# Mutations in a minibinder against an Enterococcus GHKL domain-containing protein

A helix-borne methionine marks this site on a GHKL domain-containing protein from Enterococcus. The starting 69-residue minibinder leaned its third helix against that methionine and paired its first strand with a nearby target strand.

Target sequence: MVLIKSMNYSGLKDYSLEAIDDARHNPLKRIGDPAVRGLFYHFMEKANQSGVSYDIQVLNIINNIKADYIDVLRLLSIALNNAIEHCDKTRKEVPVSITINQTNERFYFKIENPADMSSTSLSKLMKRGSSMKKNGGLGLYNFSKITDKYLNANYGIKYLKRTKMFVLELAIYEKSISKIV

Starting binder: MEEKKVKELMRKVLYDPENADKYLEELSKIIKGRFSAKEILELLEEVAGDEDFRIFLNPKGGYIKIKLN

This is the structural model for those sequences.
Amino acid sequence: MVLIKSMNYSGLKDYSLEAIDDARHNPLKRIGDPAVRGLFYHFMEKANQSGVSYDIQVLNIINNIKADYIDVLRLLSIALNNAIEHCDKTRKEVPVSITINQTNERFYFKIENPADMSSTSLSKLMKRGSSMKKNGGLGLYNFSKITDKYLNANYGIKYLKRTKMFVLELAIYEKSISKIV
Amino acid sequence: MEEKKVKELMRKVLYDPENADKYLEELSKIIKGRFSAKEILELLEEVAGDEDFRIFLNPKGGYIKIKLN
């Protein structure tokens, strides 16, 4: 019987579990663009090597983003690297939390990481030429320079002192956001 | 002189939120293409002091939204 011959007791179990879990437990399958998906796989690999916990939530299928393709890859790469490089490793149980979504109105990306900013400030993170390691600046200057190219984009920044969480948000709209304000 | 006005408007947005839209409109006109993100954050940090805040920006387009957490 073919079933008996192919029965690797351990291998068969592992194969069956992977097949069942593939689509529902891998949120990255909702990201249609392979280069964008590759950035998240690279982030996951780098985070694992650095002992950084994470969770990733993809709320809808990600497709056309109304900005230059390379600029989007740069923005996401900067944000993902920022979270790992500045993650407070003394709080290993607190994950880097990523939310990514696309609606008819906008592309939205949020990343939150534990961070100790007691000896720095948000304005210092925007310093030109700052290195992620010792200068506290992370390429957020470059992040802001890229987003400044687009009247249909904004980014949000906050630091929550009580929870010691840094938050970076990016929104790229279908239409210019130069509304009445 | 413009920095003083920017900080005054920031205080009004944060502490008089019922009228924030008109203050934000004035703030947008002053900062549009004239202030960097770093400069805006420095001024907001001075205004907010120890308060946590959230800011959304596009300085070149004059987009700014701020609120206390």

All structures and binding changes here were computed by a model, and none was measured. Each variant was built on, and compared with, the current lead, initially the starting binder.

## 1. A37E and Y63F

Together, A37E in helix 3 and Y63F in strand 2 were predicted to diminish binding sharply. Binder Ala37 had rested on target Met126, and binder Tyr63 on target Asn154 and Ile177. The variant could not be docked reliably, so neither the added charge nor the missing hydroxyl could be singled out.

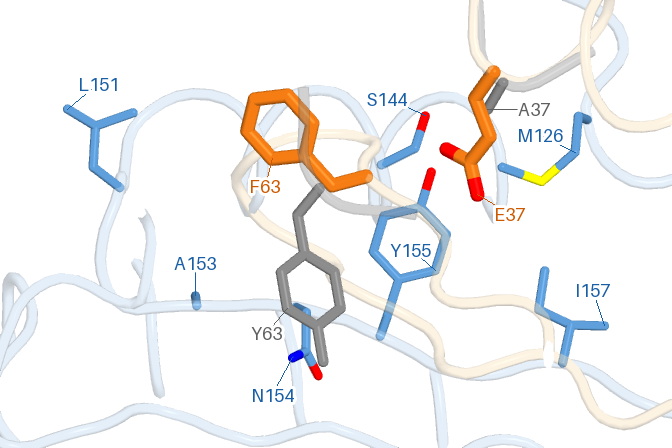
Y63F and A37E on the earlier pose near target Met126 and Asn154, with old side chains gray, new ones orange and target residues blue. Each close-up shows one of several predicted models, with close polar atoms joined by dashes; the text counts only contacts that most of the models share.

## 2. N58I

N58I, in strand 1, underperformed badly in silico. The binder's asparagine had hydrogen-bonded to the backbone of target Tyr150 and Ala153. An isoleucine side chain cannot form such bonds, which may explain why no dependable pose emerged.

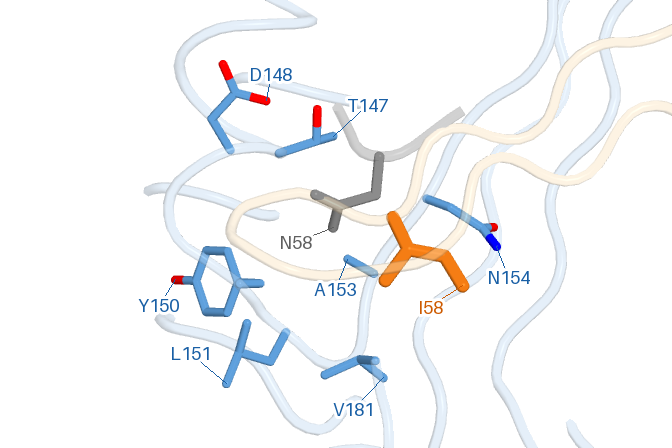
N58I beside target Tyr150, Ala153 and Asn154.

## 3. F56W

A large boost in binding was predicted for F56W, also in strand 1. Phenylalanine had touched target Gly156 and Glu169; tryptophan kept both and reached Tyr108, Asn154, Tyr155 and Ala171. Because glycine lacks a side chain, it probably leaves a hollow in the sheet that the broader indole fills better. This variant became the current lead.

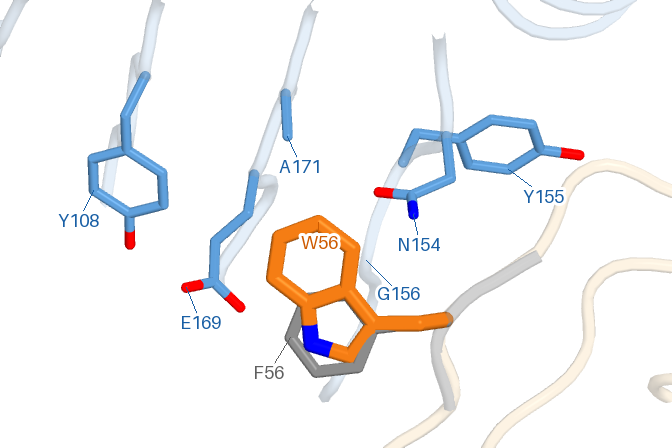
F56W with target Tyr108, Gly156, Glu169 and Ala171.

## 4. E25I and W56H

The variant combining E25I in helix 2 with W56H fell far behind the current lead in silico. Binder residue 25 lost its contact with target Ile180. Histidine at 56 hydrogen-bonded to target Glu169 but packed only against Gly156. The smaller ring's reduced coverage was a plausible cause, although E25I may have contributed.

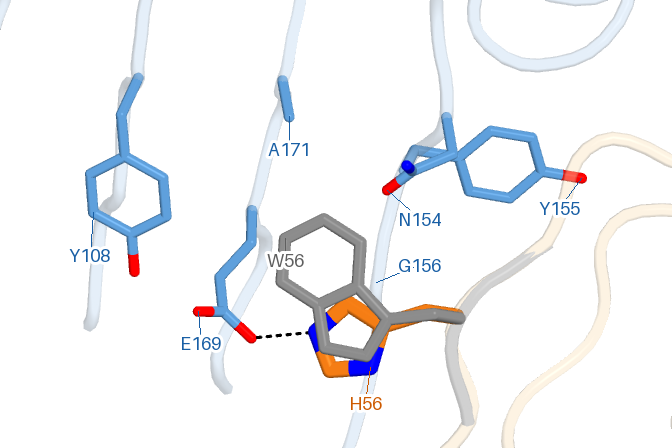
W56H with target Tyr108, Gly156 and Glu169.

## 5. K38E and L57M

K38E in helix 3 and L57M in strand 1 jointly outperformed the current lead in silico. Binder Glu38 retained contact with target Ser123 and Met126 and also met Lys127, while binder Ala37 left Met126. Methionine at 57 preserved leucine's backbone pairing and packing with target Tyr155. Removing a positive charge near Lys127 may have helped, but neither mutation was tested alone. Both were carried forward.

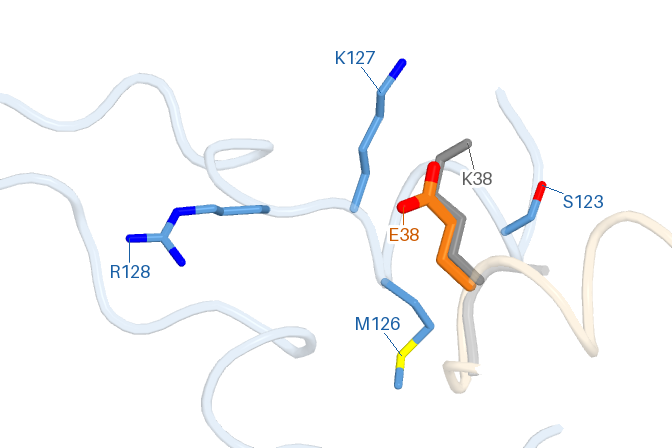
K38E near target Ser123, Met126 and Lys127.

## 6. E38L and E45L

Placing two leucines in helix 3, E38L and E45L, greatly diminished predicted binding. Binder residue 38 kept target Met126 but exchanged Ser123 and Lys127 for Tyr141. Binder Glu45 had hydrogen-bonded to target Ser123 and the backbone of Leu122 and Ser123, whereas leucine merely lay against them. Binder Leu41 also moved from those two residues to target Ile157. The lost hydrogen bonds may have mattered most, though the pair could not establish this.

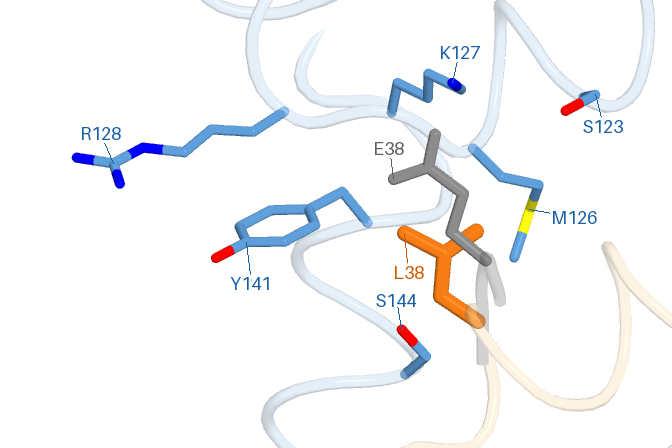
E38L among target Ser123, Met126, Lys127 and Tyr141.

## 7. E38D

E38D left predicted binding essentially unchanged and was not retained. The shorter acid still touched target Met126 and Lys127 but no longer Ser123, suggesting that this last contact was dispensable.

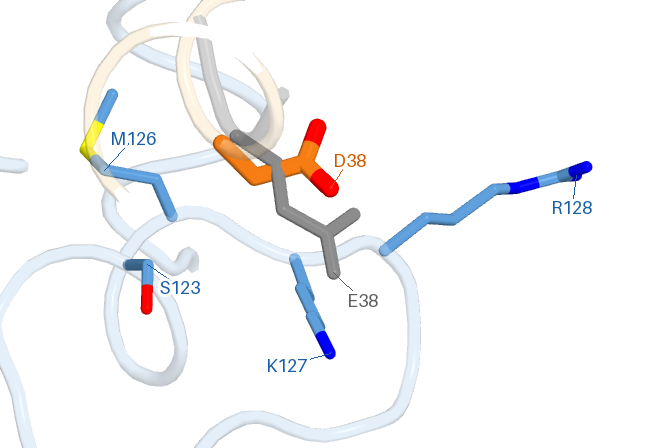
E38D near target Ser123, Met126 and Lys127.

## 8. E45N and N58F

With E45N and N58F, the binder underperformed severely in silico. Its pose shifted, and binder Asn45 bonded to target Lys161 and the Met117 backbone instead of Leu122 and Ser123. Binder Phe58 rested on target Ile177, giving up the bonds to Tyr150 and Ala153. Losing both polar anchors probably let the binder slide, and the new contacts did not appear to compensate.

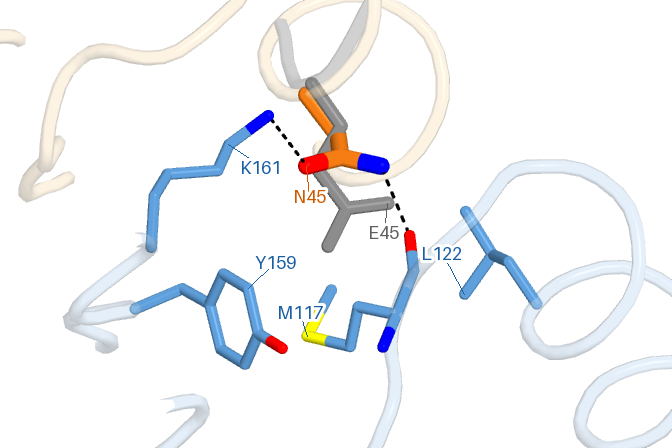
E45N near target Met117, Leu122 and Lys161, with the old binder laid onto the new pose.

## 9. E45T

E45T alone was predicted to diminish binding substantially. Glutamate's hydrogen bonds to target Leu122 and Ser123 disappeared, and threonine made no lasting contact with the target. Backbone amides near the start of a helix often welcome a carboxylate. The position thus seemed to need glutamate's reach and charge, which leucine and asparagine also lacked.

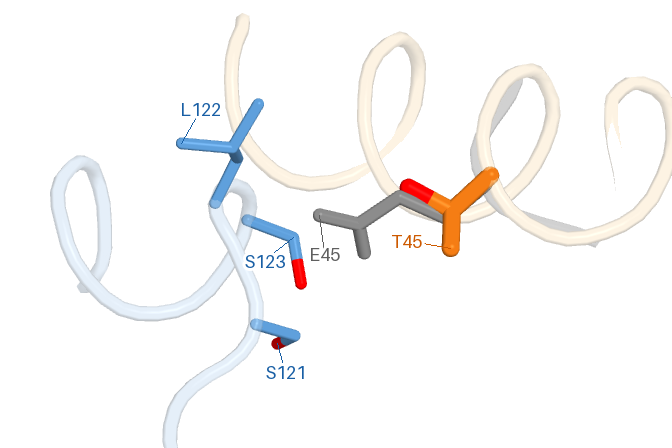
E45T facing target Ser121, Leu122 and Ser123.

## 10. R54E

The strand 1 charge reversal R54E was predicted to boost binding. Arginine had formed a salt bridge with target Glu169 but lay close to the like-charged Lys158. Glutamate gave up that bridge and formed one with Lys158, and binder Ala37 regained target Met126. Turning repulsion into attraction apparently outweighed the loss, and this variant became the current lead.

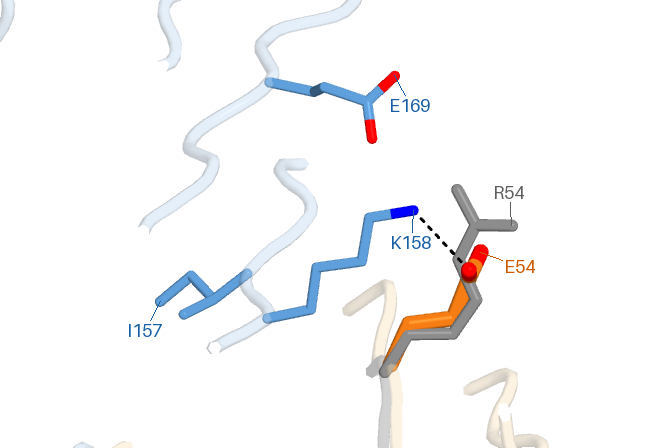
R54E with target Lys158 and Glu169.

## 11. L41K and E54M

Predicted binding dropped steeply when L41K in helix 3 was paired with E54M. Binder Leu41 had nestled against target Leu122, Ser123 and Met126, and binder Glu54 had paired with target Lys158. The model found no trustworthy arrangement for the variant. Putting a charge in a largely nonpolar patch, removing the salt bridge, or both could have been responsible.

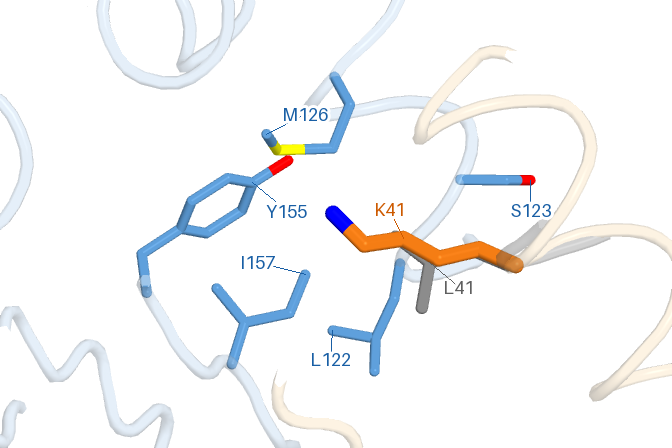
L41K near target Leu122, Ser123 and Met126.

## 12. I55V

In silico, I55V in strand 1 performed about as well as the current lead, which stayed in place. Valine kept the backbone pairing with target Ile157 but lost the packing against it. The pairing therefore seemed to matter more than isoleucine's extra carbon.

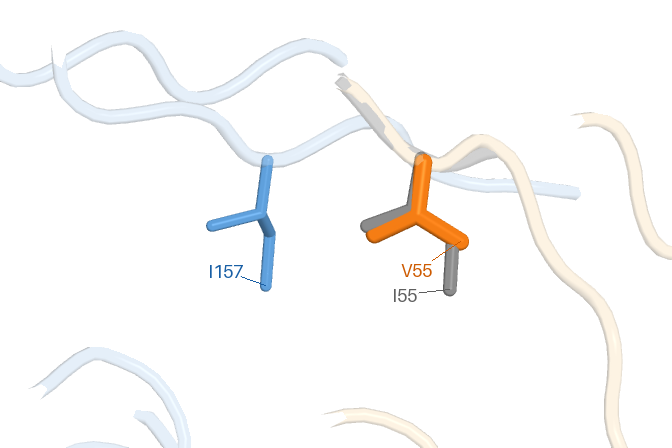
I55V beside target Ile157.

## 13. K4D

K4D, in helix 1, made no appreciable difference to predicted binding and was set aside. Neither lysine nor aspartate consistently touched the target, which probably explains the indifference to charge.

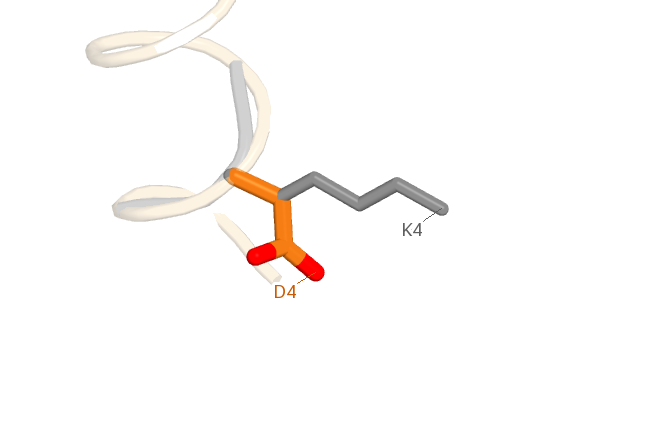
K4D, with no target residue close enough to be drawn.

## 14. I55W

I55W underperformed by a wide margin in silico. Tryptophan spread over target Tyr155, Gly156 and Ile157 and hydrogen-bonded to the Ile157 backbone, but the original backbone-to-backbone bond was lost. Binder Ala37, Glu42 and Asp52 also lost contacts. The bulky ring probably disturbed a strand pairing that both isoleucine and valine allowed.

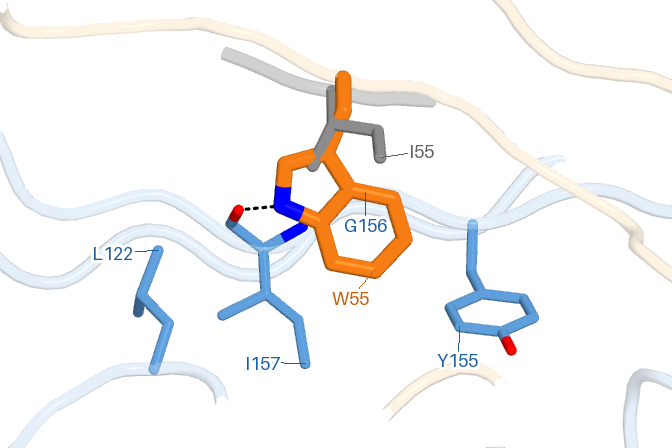
I55W with target Leu122, Tyr155, Gly156 and Ile157.

## 15. E38V

E38V was neutral for predicted binding and was not adopted. Valine touched target Met126 and Lys127 as glutamate had, while binder Glu42 traded its contact with target Ser123 for a salt bridge to Lys127. An acid at position 38 thus appeared unnecessary, perhaps because a neighbour could supply the charge.

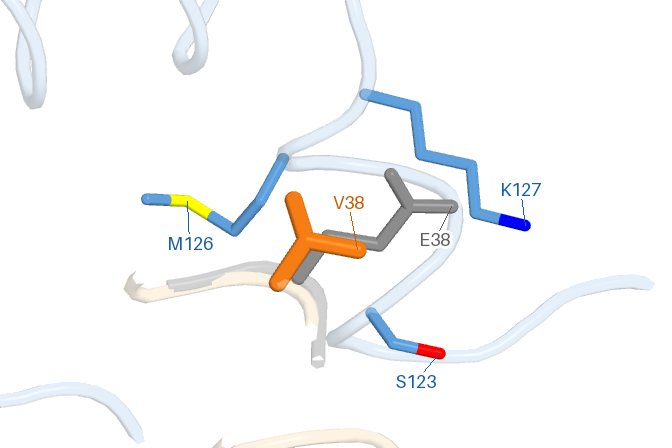
E38V near target Ser123, Met126 and Lys127.

## The final design and what the target favors

The best design was variant 10, carrying K38E, R54E, F56W and L57M. It far outperformed the starting binder in silico, with a confidently modelled interface.

Final binder: MEEKKVKELMRKVLYDPENADKYLEELSKIIKGRFSAEEILELLEEVAGDEDFEIWMNPKGGYIKIKLN

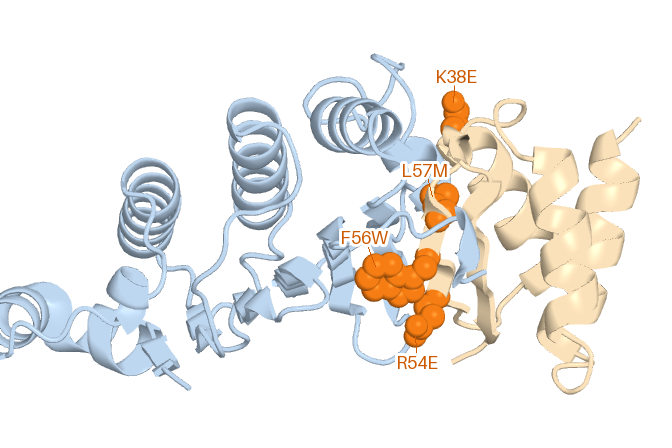
The final complex, with the target pale blue, the binder pale orange and side chains that differ from the start as orange spheres.

Along binder strand 1, the predictions favored backbone pairing from positions 55 and 57 to target Ile157 and Tyr155. They preferred a compact aliphatic residue at 55 and accommodated leucine or methionine at 57. They also favored tryptophan at 56 over target Gly156, glutamate at 54 facing target Lys158, and asparagine at 58 to bond with the target backbone.

In binder helix 3, the predictions favored glutamate at 45 against the backbone of target Leu122 and Ser123. Leu41 and Ala37 seemed worth keeping beside target Met126, though each was changed only alongside another mutation. Position 38 tolerated glutamate, aspartate or valine. The changes to avoid, by these predictions, were bulk at 55, a smaller ring at 56, and shorter or nonpolar replacements for the hydrogen-bonding side chains at 45 and 58.